Interviewer: How does a minibinder grip a site that mixes greasy side chains with positive charges? Our target, an SCP domain-containing protein from Planctomycetaceae, presents both.

The target sequence: MTRMKLRGMVLSLFGCAVLFMGAESGTESKPLTEYKLIQQMYASATNHRARSGMFAQQLDEDLCRQAQAWANNMANRNMMYHGGGEQVVGRGYGSPEACVQGWINSPGHRMWVLGGNGRCGFGVQRSWSGQWYYAGVFR

The starting binder: NMTDDEIVDFWSKEYKSLYKFFKKKYPDEKEARKKFLEFLKKAYELSKTNPDLEEAMKEADFDFDPDVDPDELLAALAAD

Here is the predicted structure of the unmutated complex.
Amino acid sequence: MTRMKLRGMVLSLFGCAVLFMGAESGTESKPLTEYKLIQQMYASATNHRARSGMFAQQLDEDLCRQAQAWANNMANRNMMYHGGGEQVVGRGYGSPEACVQGWINSPGHRMWVLGGNGRCGFGVQRSWSGQWYYAGVFR
Amino acid sequence: NMTDDEIVDFWSKEYKSLYKFFKKKYPDEKEARKKFLEFLKKAYELSKTNPDLEEAMKEADFDFDPDVDPDELLAALAAD
């Protein structure tokens, strides 16, 4: 059976391009908090918190922008490093869930993921070498 | 640290269906590789604010018209 996806997609490519060009002034990009990979990190962290009796943090768009910018920086340099306090970073995990579990397994990272801060944000980017970089920011 | 050729070699295997489009559109392999690399650079910049773009590019299974502009294709993948 041939996966003959997407005659509709070819037709919509012209429509999408027109809409994309016409949206230069708008808020057309969806918030980082709505992307699947970010949601997967947030859900995993929230599940770990719930199992520890902790309240669910608020997934915050500004913190996601900060975390995403940091993940982008690490991916661009293909190097893991911290930018400051109240942050966790990860490299080489095959999924958002694996990364969050790795943070939970590390006491220094666990203090932020399971900490008392009310807000969180996550970011994720793949480098040119195919390496995954993750960041979490908490406030 | 990766050369342009190493980048193309790696990502053409990750995005097989996407690379097949470039090979159909640009029969000269050297040009197909160059155009694919140009596309990857644009996709990388877009991925900085679109974390799900990787999945769209990897999981797409399309056999589409080589007359489609690669920039329009990227926009469609990003909207997906």

Designer: Aromatic and aliphatic groups generally favor burial, while charges need water or polar partners, so a binder has to accommodate both. Every structure and outcome here is computed from a predicted interface, not measured.

Interviewer: How would you classify the binder mutation P51S: affinity-enhancing, affinity-reducing or neutral?

Designer: Strongly affinity-reducing, by prediction. Loop residue P51 nestles against the target's L32, Y35, L37 and I38, and with serine no reliable complex emerges. Proline probably supplies both nonpolar surface and loop rigidity.

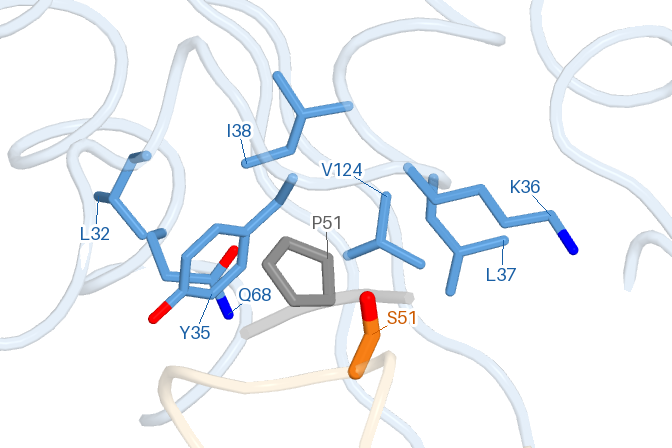
P51S near target L32, Y35, L37 and I38, with the old side chain gray, the new one orange and target residues blue. These views use one predicted model apiece and draw its polar contacts as dashes; the text follows the consensus of the predictions, so the two can differ.

Interviewer: Would K41T/L73S count as affinity-maturing?

Designer: No, predicted affinity erodes. K41 in helix 3 lies against target W128, which the shorter threonine only grazes. Position 73 in helix 5 has no consistent target contact either way. The binder shifts and its E59 pairs with target K36, but that does not compensate. Either mutation could be responsible.

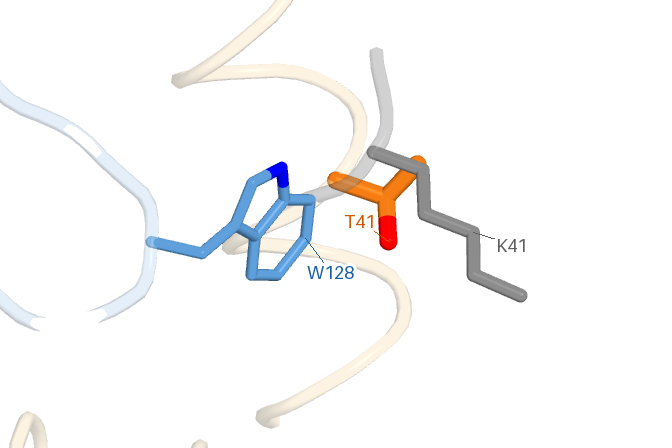
K41T beside target W128.

Interviewer: Does F62L weaken the interaction?

Designer: No, the modelled interaction is essentially unaffected. This loop position loses target L6, but the binder repositions, gaining contacts such as its M2 with target W128. Gains may offset losses. The starting design remains the current lead.

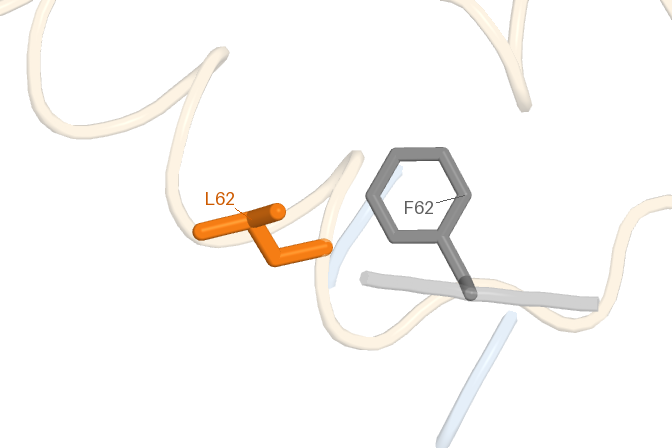
F62L, with the old binder overlaid on the new pose and no target residue close enough to draw.

Interviewer: How does I7F/D61Q classify?

Designer: As sharply reducing predicted affinity. I7 in helix 1 touches target W128, and loop residue D61 forms a salt bridge with target R3. The variant cannot be placed confidently. Crowding by the larger ring, loss of the charge, or both could explain it.

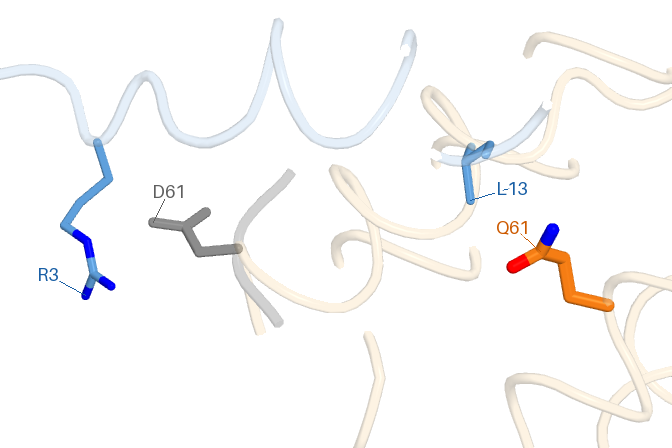
D61Q with target R3 and L13, overlaid on the earlier pose.

Interviewer: Does F10Y/E72D mature affinity?

Designer: Yes, computed affinity improves, making this the current lead. In helix 1, tyrosine keeps phenylalanine's contacts with target S129 and G130 and adds a hydrogen bond to target R126. Position 72 in helix 5 has no steady partner before or after, while binder A60 and F64 gain target L6 and R7. The added hydroxyl is a plausible cause, though neither mutation is tested alone.

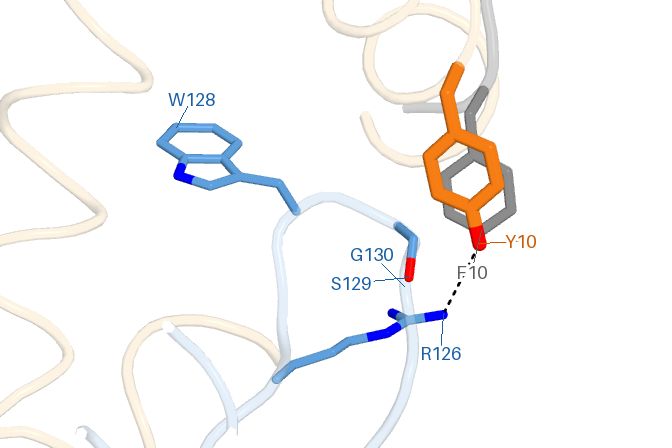
F10Y among target R126, W128, S129 and G130.

Interviewer: Does K48R weaken binding?

Designer: Yes, predicted binding weakens greatly. K48 in helix 3 rests against target N72 and hydrogen-bonds to it through the backbone. Arginine keeps the charge, yet yields no convincing complex. Its broader tip may fit poorly.

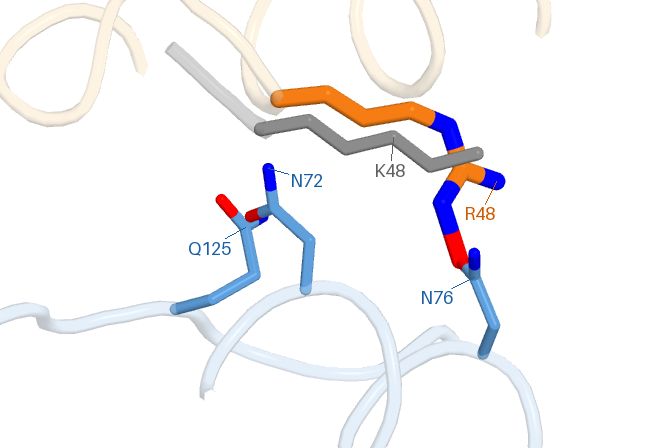
K48R near target N72, N76 and Q125.

Interviewer: Which category does E54H fall into?

Designer: Affinity-enhancing in the model, so it joins the current lead. E54 in helix 4 forms a salt bridge with target R126 and touches target W132. Histidine lies against both and hydrogen-bonds to target Q125. The binder also shifts, taking its K58 away from the similarly charged target R126. Ring packing, the new bond and reduced repulsion may together outweigh the lost salt bridge.

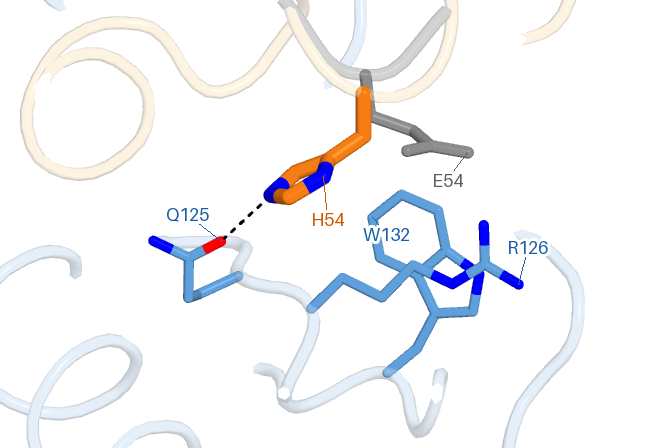
E54H beside target Q125, R126 and W132.

Interviewer: Is M2S/H54D an affinity-maturing change?

Designer: No, expected affinity falls. Near the binder's N-terminus, serine loses methionine's contact with target S129. Aspartate restores the salt bridge to target R126 but gives up target Q125, and binder K58 again approaches that arginine. This fits a preference for histidine over an acid, although M2S may contribute.

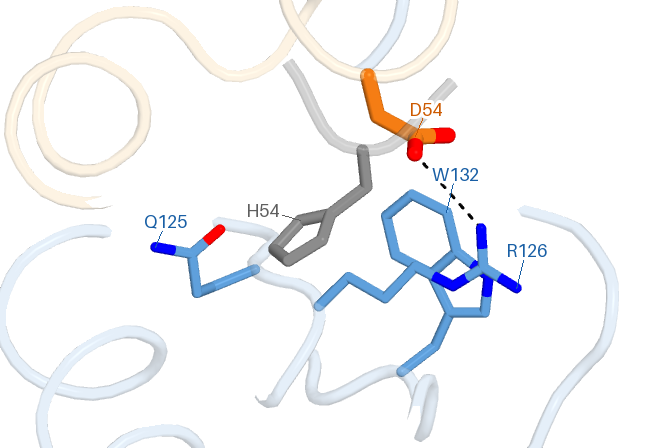
H54D with target Q125, R126 and W132.

Interviewer: Is the interaction weaker with N1Q/Y44K?

Designer: Yes, far weaker by prediction, with no dependable placement. N1 has no regular target partner, whereas Y44 in helix 3 presses against target W128. Replacing that aromatic surface with a flexible, charged chain seems the likelier cause.

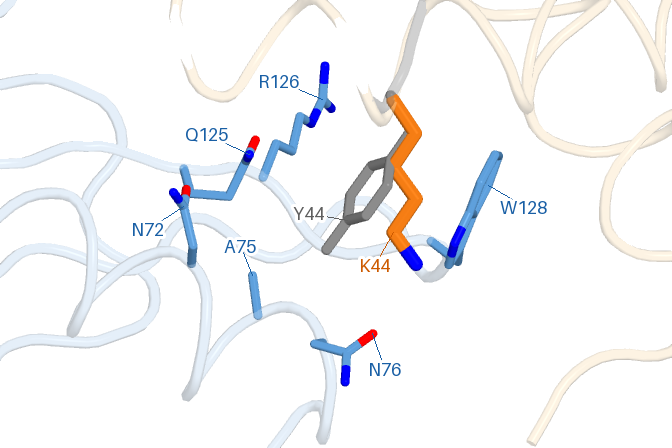
Y44K near target Q125, R126 and W128, overlaid on the earlier pose.

Interviewer: How would you class T49I/E55R?

Designer: Neutral for predicted affinity, so it is not carried forward. Either residue at 49, in helix 3, only brushes target L32 and Y35. In helix 4, arginine keeps glutamate's contact with target L37 and adds a hydrogen bond to target Q40 as the binder shifts. An extra hydrogen bond need not bring a net gain.

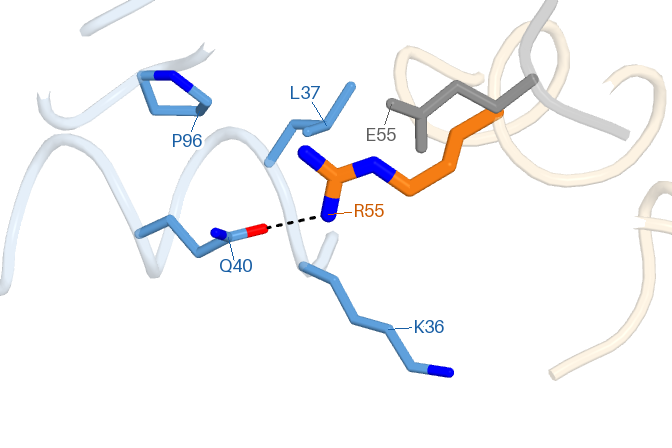
E55R near target K36, L37 and Q40.

Interviewer: Would E14W/D52L mature affinity?

Designer: No, modelled affinity erodes severely, and the binding arrangement becomes uncertain. E14 in helix 1 pairs with target R126. D52 in helix 4 sits against target Y35 and K36 and hydrogen-bonds to the backbone of target K36 and L37. Neither replacement can reproduce those polar interactions, and either loss could matter.

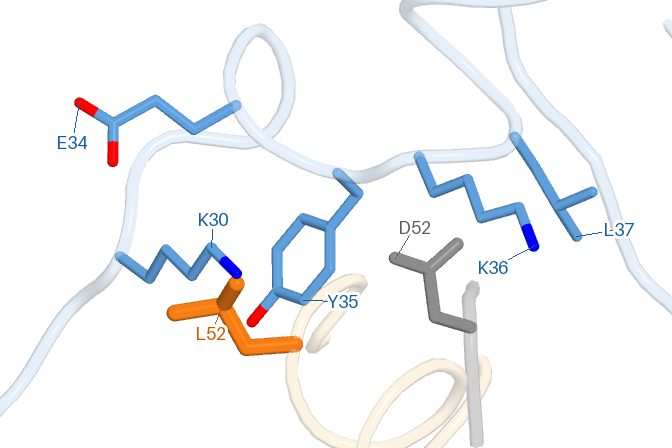
D52L near target Y35, K36 and L37, overlaid on the earlier pose.

Interviewer: Does W11D loosen the interaction?

Designer: Yes, drastically, according to the prediction. W11 in helix 1 spans target R126, W128 and G130 and hydrogen-bonds to the W128 backbone. Aspartate gives no credible complex. An acid near an arginine apparently cannot replace a broad ring that also donates a hydrogen bond.

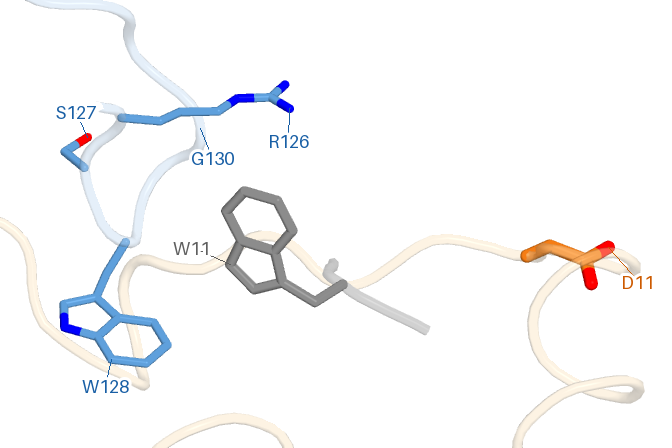
W11D near target R126, W128 and G130, overlaid on the earlier pose.

Interviewer: Is P51F/H54F enhancing, reducing or neutral?

Designer: Strongly reducing for computed affinity, with no trustworthy pose. In the current lead, P51 fits against target L32, Y35 and I38, while H54 bonds to target Q125. Phenylalanine may be too bulky at 51, and its ring cannot make that bond at 54. Alongside P51S, this suggests that proline's shape matters, though the two mutations are not separated.

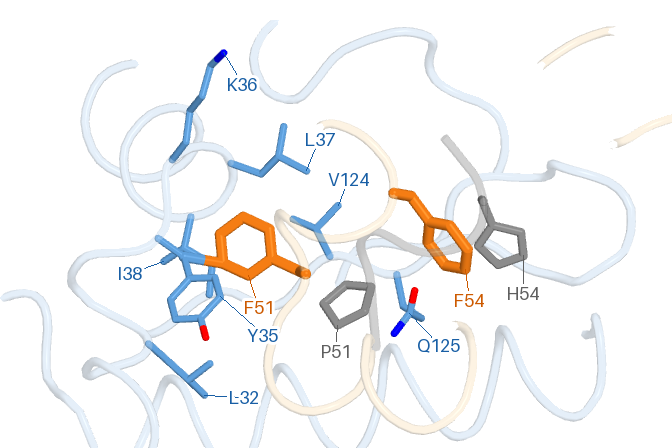
P51F/H54F near target L32, Y35, I38 and Q125.

Interviewer: Would you consider K30E/D80A affinity-maturing?

Designer: Yes, predicted affinity rises, and this becomes the current lead. Binder position 30, in helix 3, has no persistent target contact either way. The terminal residue goes from no steady contact to skimming the target's M9 and K30. Elsewhere, binder F62 gains target L6, and binder F64 gains target L6 and V10. The mutated residues' own contacts do not explain the improvement, which may be indirect.

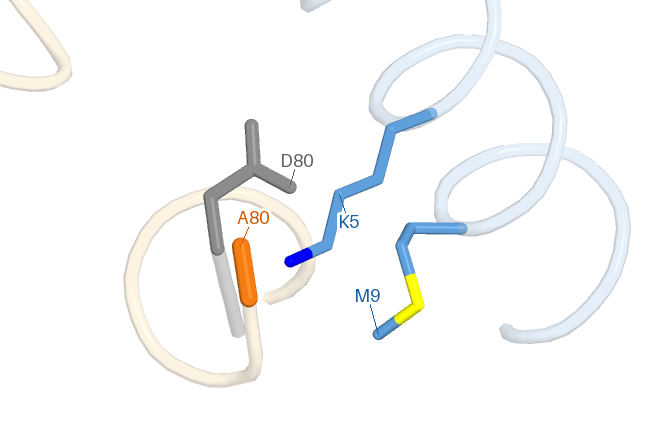
D80A near target K5 and M9, with the old binder overlaid on the new pose.

Interviewer: Does Y10L/V68D weaken the interaction?

Designer: Yes, the modelled interaction is much weaker. Leucine keeps target S129 but loses target G130 and the hydrogen bond to target R126. Loop residue 68 loses its faint touch on target V10. Binder F64 also leaves target L6 and V10, and binder A76 leaves target M9. Both the missing tyrosine and a new charge beside a greasy patch could hurt.

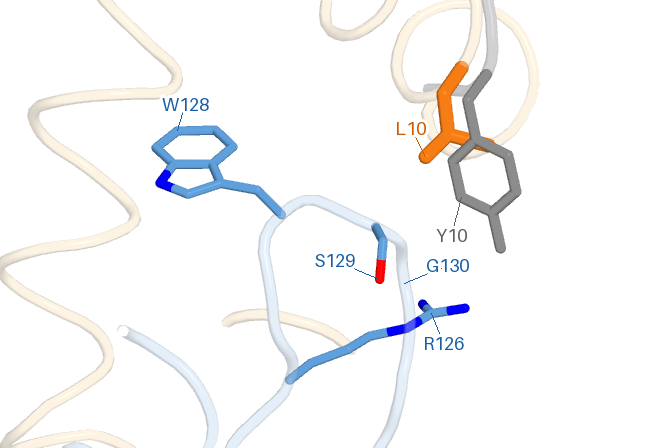
Y10L among target R126, W128, S129 and G130.

Interviewer: How do you classify E14I?

Designer: Strongly affinity-reducing, as computed. E14 lies against target R126 and forms a salt bridge with it, while isoleucine leaves the complex unresolved. As a single mutation, it suggests that this charge pair is important.

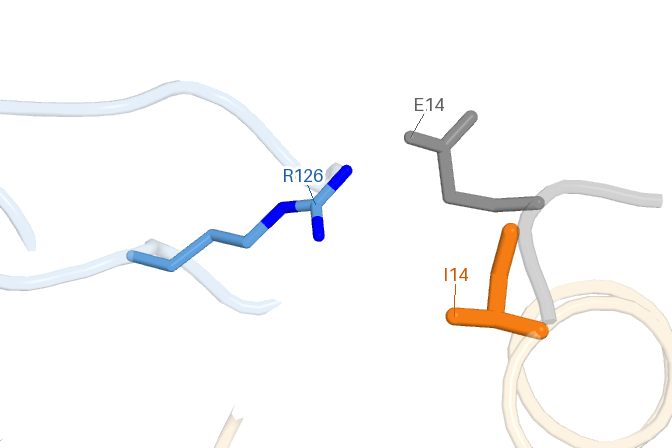
E14I beside target R126.

Interviewer: Which design comes out best overall?

Designer: The one carrying F10Y/K30E/E54H/E72D/D80A. Its interface is confidently modelled, and it is predicted to bind far better than the start.

Its sequence: NMTDDEIVDYWSKEYKSLYKFFKKKYPDEEEARKKFLEFLKKAYELSKTNPDLHEAMKEADFDFDPDVDPDDLLAALAAA

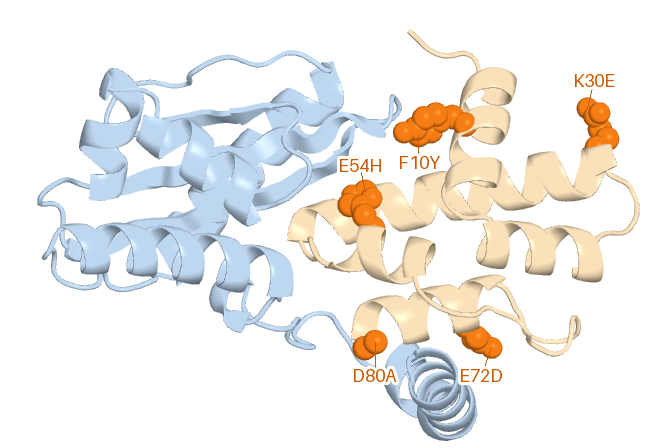
The final complex, with the target pale blue, the binder pale orange and side chains that differ from the start as orange spheres.

Interviewer: What does this target want from a binder?

Designer: Around target Q125 to W132, the predictions favor rings with polar groups: binder Y10, W11, Y44 and H54, supported by packing from I7 and K41. For target R126, they favor an acid at binder position 14 but histidine at 54. Against target L32 to I38, they favor compact proline at 51 and a hydrogen-bond acceptor such as aspartate at 52. Lysine suits position 48, beside target N72, and nonpolar contact between binder F64 and target L6 and V10 accompanies the best result.

They disfavor stripping the aromatic anchors, replacing E14 or D52 with hydrophobic residues, and assuming that arginine can stand in for lysine. The evidence is clearest at binder positions 11, 14, 48, 51 and 54, where single mutations isolate the effect.